Shaping a nanobody to a helix and strand of acylphosphatase

The nanobody covers a patch of acylphosphatase made of a helix, a neighboring strand and adjoining loop residues. Acidic side chains lie among aromatic and aliphatic ones, so the surface offers both polar partners and nonpolar places to rest. All structures and binding effects here are computational estimates, which only experiments could confirm.

The target sequence is: MNTYKLIVTGRVQKVGYRRFVIEMAETLGYRGYVKNTTDGNVEVVINASYEEDLEFFISKLYDGSMFSHVEDVTCQKIDSCIFRSFEKRS

The starting nanobody is: ELQLVESGGGLVQAGGSLTVSCAASGRTISNLFMGWSRQAPGKERELVAGISSGGRTNYADSVKGRFTISRDNAKNTLYLQMNSLKPEDTAMYYCAALNMRPISSNVYYFTLYWGQGTQVTVSG

Co-folded model of the target and the binder:
């Protein structure tokens, strides 16, 4: 089980995007968190065992909420932290 | 430069079947994540089917058991077979490809590419 930090860039704050991510992650059974960053992006951290699961999750991030627009996603594998649920963090 | 062109959309009666295709050019798709997203007027875009770089498939609950995504590497083409079609499946269907580039030794950059779409209309 690996931990990945994703930075979602685009029109993603103040457009219901974090709610979209929470609902999608809960529906798909992903664990981790989502939060806004101070520089206007969205940070998503998830647990995933395989890179293929990461690909699917990232492509779902591009669906977005009604008024959001995702330009790109960066992904970094970080030190393992196992989550029990998917949370909103600020 | 990757280019995606969808075809095969049309008008179908409820309960019918249809296959849409996505011809890719500019690069091979054999080891990319590919998917089909759909969007109806006034609704959010929805990824309904995906096939991973390793060939594993995933489906939205709304289409599971009715839709099948597949890839023909020799033709560099992605397919979506849609069976038991319902009026609520009416939408523009877009082919999508997830491009990945390494930025540094532990950071990757992902960009999703879309085709122009093909219209599927299911009448009841």
């Amino acid at each position: 089980m690996n931990t990945y930090k994703l930075i979602v860039t685009g029109r993603v704050q103040k457009v219901g995007y974090r709610r979209f991510v929470i609902e999608m992650a809960e529906t798909l059974g992903y664990r981790g968190y989502v939060k806004n960053t101070t520089d206007g992006n969205v940070e998503v951290v998830i647990n995933a065992s395989y890179e293929e699961d990461l690909e699917f999750f990232i492509s779902k991030l591009y669906d977005g909420s009604m008024f959001s627009h995702v330009e790109d996603v960066t992904c970094q594998k970080i030190d393992s932290c196992i989550f029990r649920s998917f949370e909103k963090r600020s | 430069e990757l280019q995606l062109v969808e075809s095969g959309g049309g008008l179908v009666q409820a309960g019918g079947s249809l296959t849409v295709s996505c011809a890719a050019s500019g690069r091979t798709i054999s080891n990319l994540f590919m998917g089909w997203s759909r969007q109806a007027p006034g609704k959010e875009r929805e990824l309904v089917a995906g096939i991973s770089s390793g060939g594993r498939t995933n489906y939205a609950d709304s289409v599971k058991g009715r839709f099948t995504i597949s890839r023909d590497n020799a033709k560099n083409t992605l397919y979506l077979q849609m069976n038991s079609l319902k009026p609520e499946d009416t939408a523009m269907y877009y082919c999508a490809a997830l491009n990945m580039r390494p930025i540094s030794s532990n950071v990757y950059y992902f960009t999703l590419y879309w085709g122009q779409g093909t219209q599927v209309t299911v009448s009841g």

The target helix spans E52 to D63, and the strand runs from E71 to K77. The binder's CDR1 and CDR2 loops and part of its framework meet the helix, while CDR3 reaches both helix and strand. Each variant is made from the best design so far, called the parent, and compared with it. Replacements are always in the binder.

What does L112->W do to a CDR3 position where leucine rests against target Y62?

Prediction: Computed binding goes down sharply. Tryptophan touches target S59 as well as Y62, but the binder's framework loses contacts with target K60, D63 and S65. The bulky ring may push the rest of the interface out of place.

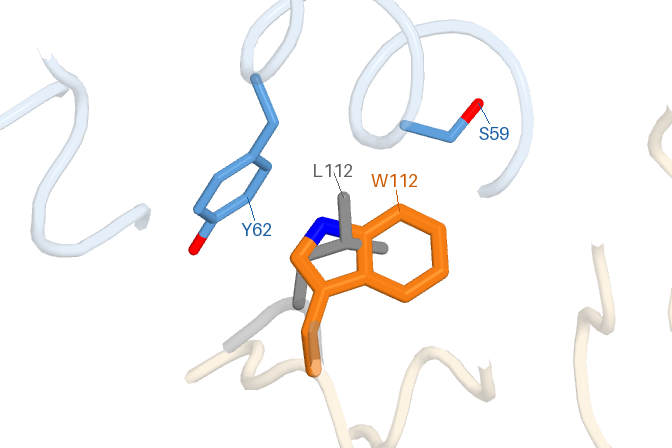
L112->W is shown near target S59 and Y62, with the old side chain gray, the new one orange and target residues blue. Dashes in these pictures mark polar contacts in a single prediction; the description keeps to bonds found in a majority of the models.

Binder V107 lies against target Q76. What follows from adding one carbon with V107->I?

Prediction: Computed binding stays about level, and the parent is kept. Isoleucine meets the same glutamine and apparently finds little use for its extra carbon.

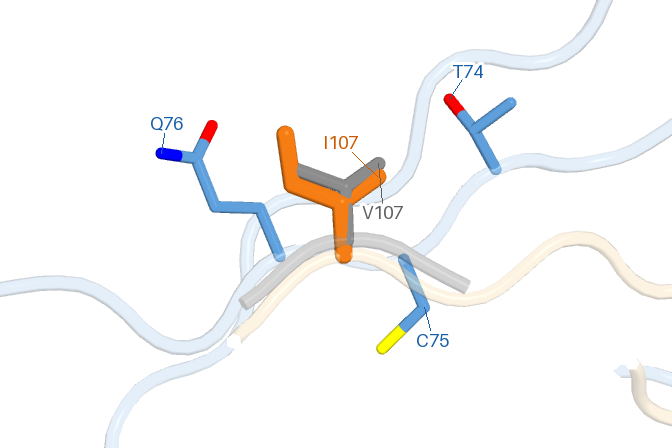
V107->I is shown beside target T74, C75 and Q76.

How does L98->I/L112->W fare, given that the first leucine contacts target E55 and I58, and the second target Y62?

Prediction: The pair is expected to hurt badly. Binder I98 only grazes target E55 and leaves I58, while the tryptophan again reaches target S59 and Y62. Since tryptophan alone is already costly, the isoleucine's share is uncertain.

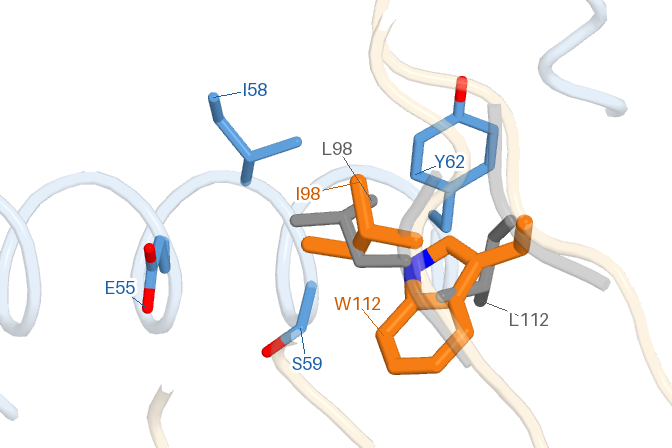
L98->I/L112->W appears with target E55, I58, S59 and Y62.

The backbone of binder G54 hydrogen bonds to target E52, and binder N106 bonds to the backbone of target K77. What comes of G54->E/N106->F?

Prediction: Little changes in computed binding, so the parent stays. Both bonds disappear, the new glutamate sits near the like charge of target E52, and phenylalanine only brushes the strand. Binder L112 gains contact with target S59, but the contacts do not readily explain this tolerance.

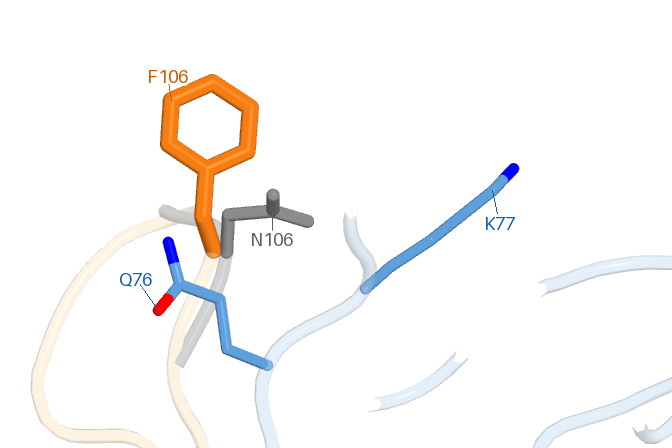
N106->F is shown next to target Q76 and K77.

What if L98->Y alone puts an aromatic ring where leucine meets target E55 and I58?

Prediction: Computed binding goes far down. Tyrosine lies against target S59 and Y62 instead, which suggests that it cannot fit the space leucine fills.

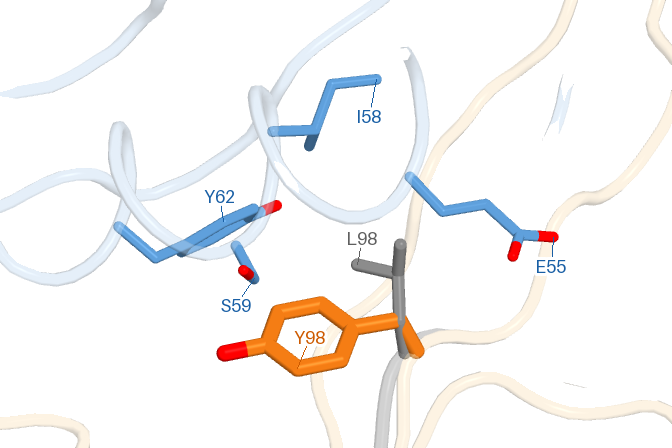
L98->Y is shown among target E55, I58, S59 and Y62.

Binder N58 rests on target F56, while binder T111 skims target Y62 and D72. Which way does N58->V/T111->P go?

Prediction: This variant is expected to hurt. Valine still meets target F56 and proline grazes target Y62, but binder G54 loses its bond to target E52. Either a shift in CDR2 or proline's constraint on the CDR3 backbone could be responsible.

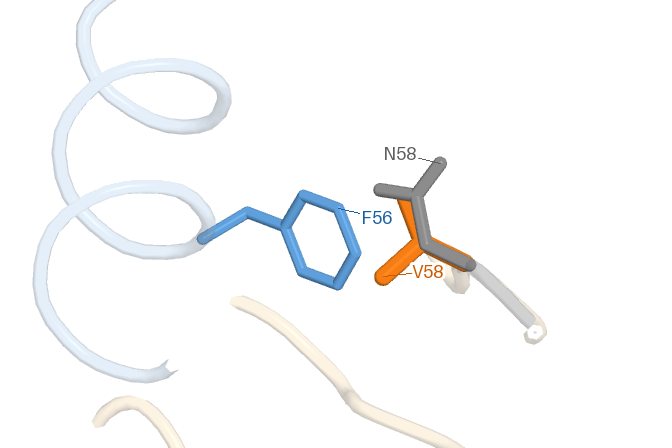
N58->V appears beside target F56.

How does the interface respond when L112->M exchanges the leucine on target Y62 for methionine?

Prediction: Computed binding goes up, and this variant becomes the parent. Methionine contacts target S59 and Y62, as tryptophan does, with no loss of framework contacts. A slender, flexible chain probably reaches both without crowding them.

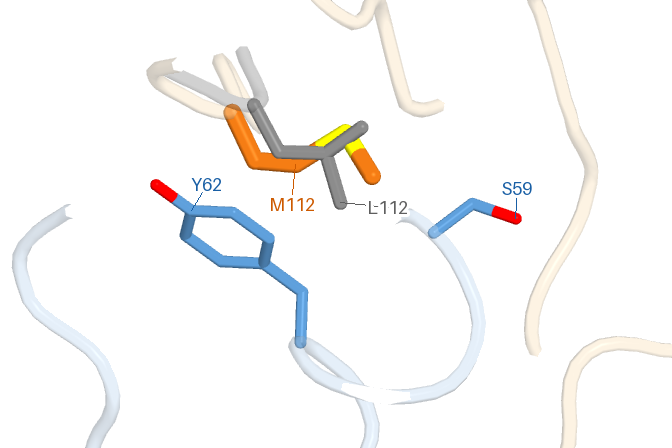
L112->M is shown with target S59 and Y62.

Binder Y109 hydrogen bonds to target D72 and lies against D72 and T74. Binder F110 contacts target I58 and C75, with backbone bonds to target Y62 and V73. What is the effect of Y109->K/F110->Y?

Prediction: The pair is expected to help, and both replacements enter the parent. Lysine keeps the packing and forms a salt bridge with target D72, while tyrosine preserves phenylalanine's contacts. Binder S37 loses a bond to target D63. Charge pairing is a plausible source of the gain, though this variant cannot separate the two replacements.

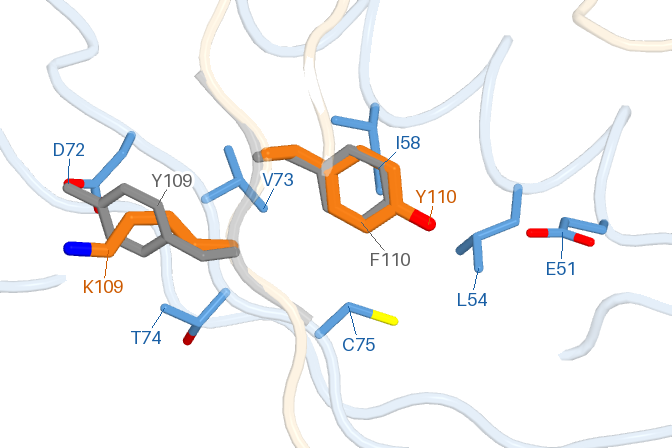
Y109->K/F110->Y is shown with target residues including I58, D72, V73, T74 and C75.

What happens when Y110->N puts a small amide in place of the ring on target I58 and C75?

Prediction: Computed binding goes down. Asparagine keeps the backbone bonds, touches target I58 and adds a bond to the backbone of target V73. However, it loses target C75, and binder K109 leaves target T74. The extra bond seems a poor trade for the ring's broad surface.

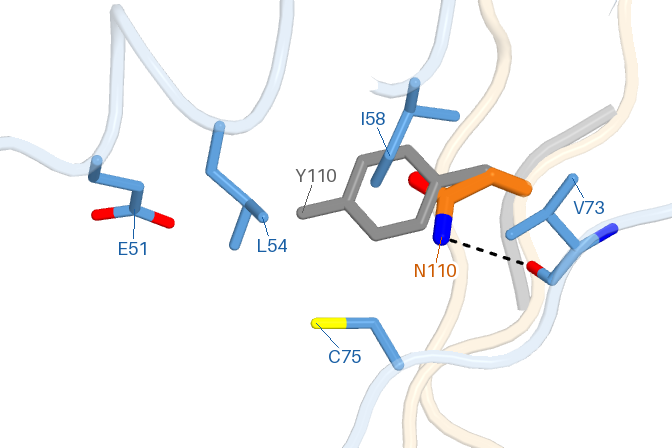
Y110->N appears among target E51, L54, I58, V73 and C75.

Binder L98 contacts target E55 and I58, binder N106 bonds to the backbone of target K77, and binder M112 meets target S59 and Y62. Where does L98->Y/N106->S/M112->W lead?

Prediction: Together they are expected to hurt greatly. Serine bonds to target Q76, but tyrosine makes only glancing contact with the helix, and tryptophan keeps the packing on target Y62 without methionine's backbone bond to it. The two rings are the likely cause, as each is unfavorable alone in the starting design.

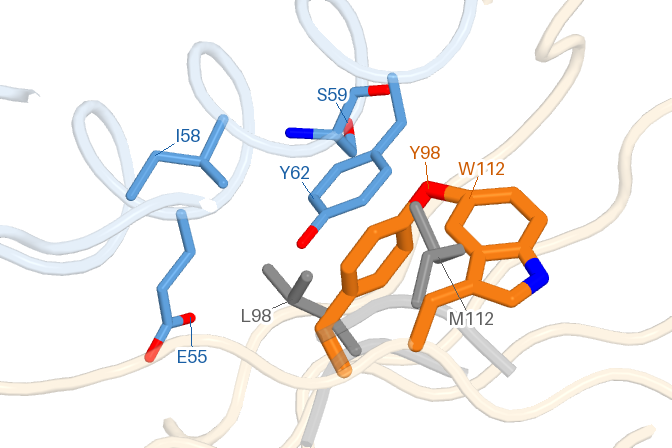
L98->Y/M112->W is shown near target E55, I58, S59 and Y62.

Binder N99 has no lasting contact with the target. What does N99->V bring?

Prediction: Computed binding is essentially unchanged, and the parent stands. Valine finds no steady partner either, which probably explains the result, although binder L98 picks up target Y62.

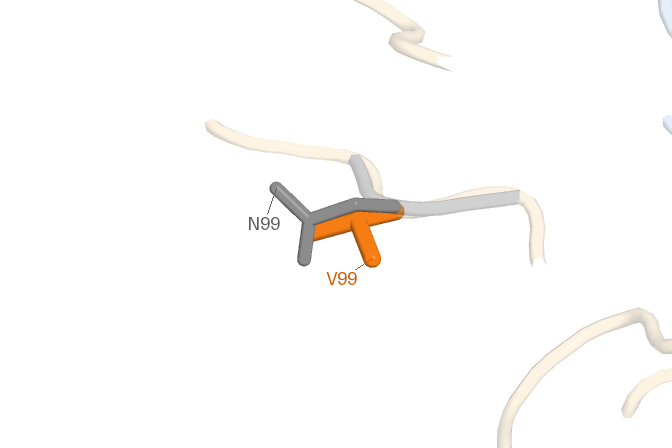
N99->V is shown with no target residue near enough to draw.

Binder S52 hydrogen bonds to target E52, binder N58 rests on target F56, and binder T111 brushes target Y62, E71 and D72. How does S52->A/N58->Y/T111->V compare with the parent?

Prediction: Computed binding goes up, and all three are carried forward. Tyrosine stays on target F56 while bonding to the target's D53 side chain and the backbones of E52 and D53. Alanine touches target E52 without serine's bond, but the backbones of binder G55 and R56 now bond to that glutamate. Valine remains peripheral. The richer CDR2 network may explain the gain, though no single replacement can take the credit.

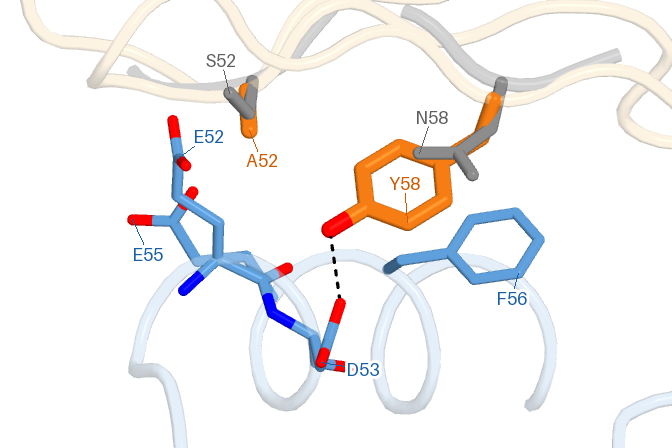
S52->A/N58->Y is shown with target E52, D53, E55 and F56.

What if Y110->F removes the hydroxyl from the ring lying on target I58 and C75?

Prediction: No real change in binding is expected, and the parent keeps tyrosine. Phenylalanine makes the same contacts, so the hydroxyl seems dispensable. This points to lysine as the useful half of Y109->K/F110->Y, although the parent has changed since.

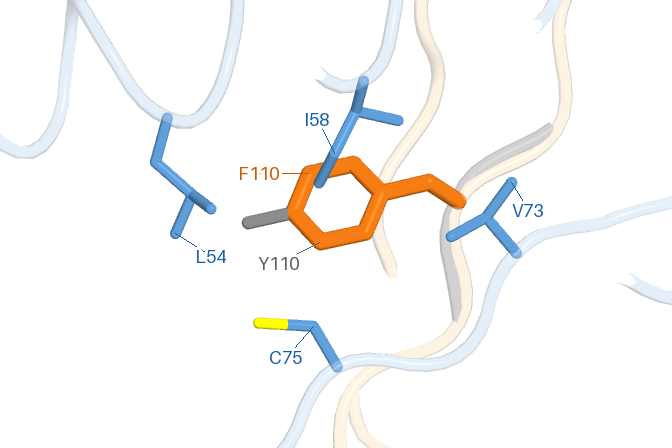
Y110->F appears beside target L54, I58, V73 and C75.

Binder A52 touches target E52, and binder K109 now lies on target D72 and T74 without its salt bridge. What results from A52->R/K109->H?

Prediction: The combination is expected to hurt. Arginine adds contact with target F56 and a salt bridge to target D53, and histidine bonds to target D72. Other contacts appear too, but binder F33, R45 and L47 each lose one with the helix. Accommodating arginine may unsettle the binder, though histidine could also contribute.

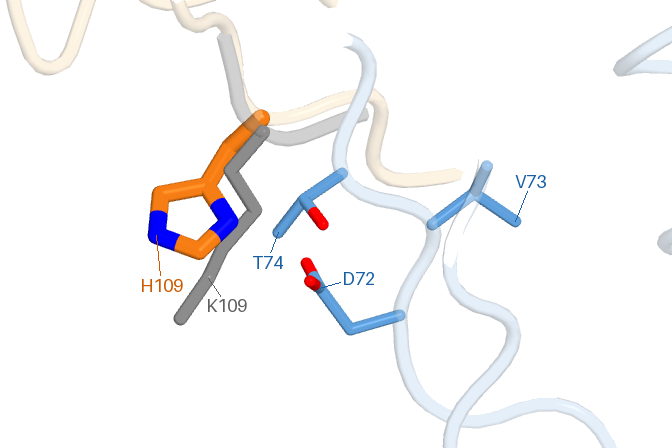
K109->H is shown with target D72, V73 and T74.

Binder I103 grazes target T74, binder K109 meets target D72 and T74, and binder M112 contacts target S59 and Y62. What about I103->H/K109->R/M112->Y?

Prediction: Computed binding goes down. Histidine hardly reaches the target, and arginine forms a salt bridge with target D72. Tyrosine keeps methionine's packing partners but loses the backbone bond to target Y62. Trouble with a ring at binder position 112 would fit the tryptophan results, but that cause is not isolated here.

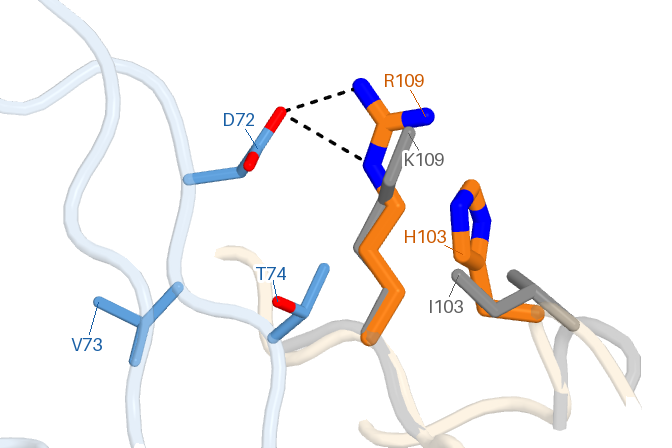
I103->H/K109->R appears near target D72, V73 and T74.

Binder V111 only skims target Y62, E71 and D72. How does V111->H turn out?

Prediction: Computed binding holds about steady, so valine stays. Histidine bonds to target D72 and the backbone of target E71. Elsewhere some contacts form, while binder L47 leaves target S59 and binder K109 leaves target T74. The new bonds may do little more than replace bonds to water.

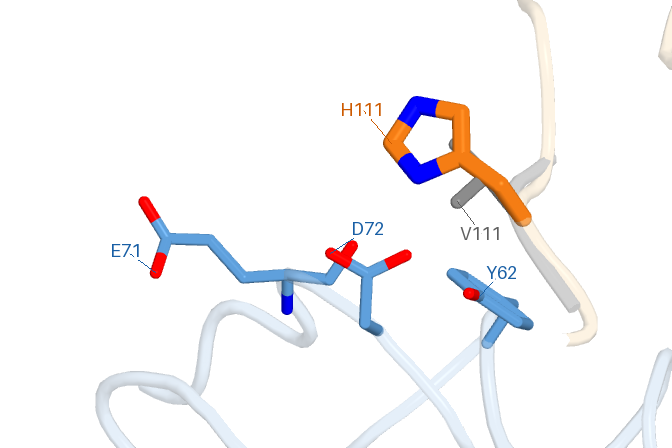
V111->H is shown beside target Y62, E71 and D72.

What does Y110->W do where the single ring meets target I58 and C75?

Prediction: Tryptophan is expected to hurt. It keeps the backbone bonds and target I58 but trades target C75 for E55. Two CDR2 hydrogen bonds also vanish, as does the contact of binder K109 with target T74, suggesting that the double ring is too large.

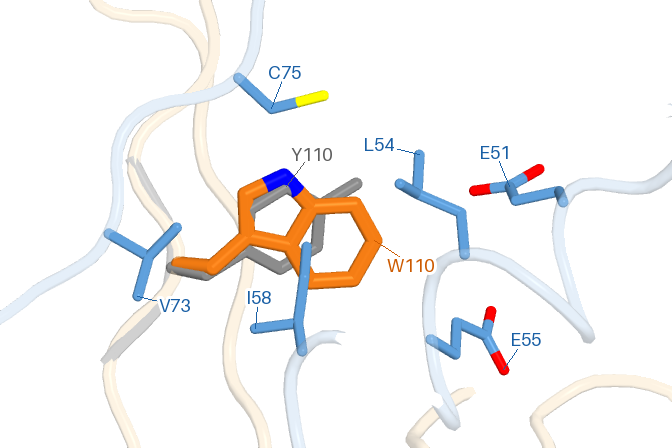
Y110->W appears with target residues including E55, I58, V73 and C75.

Binder R56 contacts target E52 and forms a salt bridge with target D53, while binder K109 rests on target D72 and T74. What follows from swapping these side chains with R56->K/K109->R?

Prediction: Computed binding is much the same, and the parent is retained. Lysine preserves the CDR2 contacts, and arginine forms a salt bridge with target D72. Either positive side chain seems acceptable, at least in this combination.

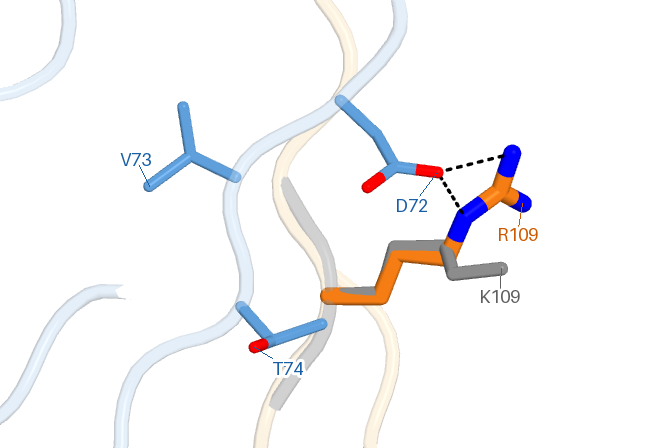
K109->R is shown next to target D72, V73 and T74.

The best design overall carries S52->A/N58->Y/Y109->K/F110->Y/T111->V/L112->M. Its computed binding is far better than that of the starting nanobody, and its interface is predicted with confidence.

Its sequence is: ELQLVESGGGLVQAGGSLTVSCAASGRTISNLFMGWSRQAPGKERELVAGIASGGRTYYADSVKGRFTISRDNAKNTLYLQMNSLKPEDTAMYYCAALNMRPISSNVYKYVMYWGQGTQVTVSG

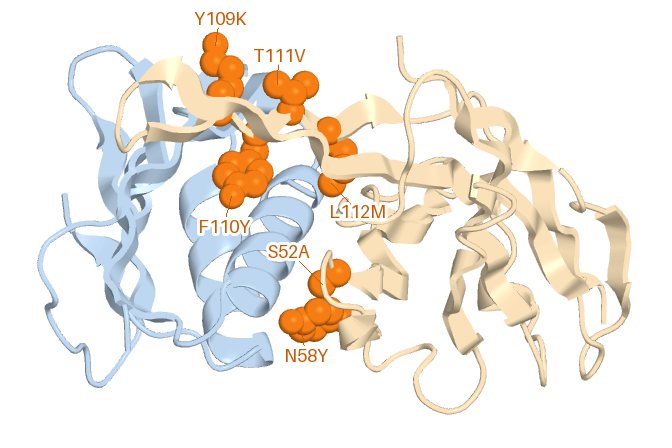
The final complex shows the target in pale blue and the binder in pale orange, with side chains that differ from the start as orange spheres.

What, then, does this target want from a binder? At the acidic start of its helix, the predictions favor a CDR2 rich in hydrogen bonds to target E52 and D53, with a positive side chain at binder position 56 and a small residue at 52 paired with tyrosine at 58. Along the strand, they favor keeping the backbone bonds from binder positions 108 and 110, with lysine or perhaps arginine at 109 facing target D72.

For packing, the favored binder has leucine at 98 and phenylalanine or tyrosine at 110 against target I58, and a flexible methionine at 112 against target S59 and Y62. Binder F33, E44, R45 and L47 support these along the helix and the loop after it. The predictions argue against tyrosine at binder position 98, tryptophan and possibly other rings at 112, and asparagine or tryptophan at 110. They also suggest that a new contact is worth little if making room for it disturbs the rest of the interface.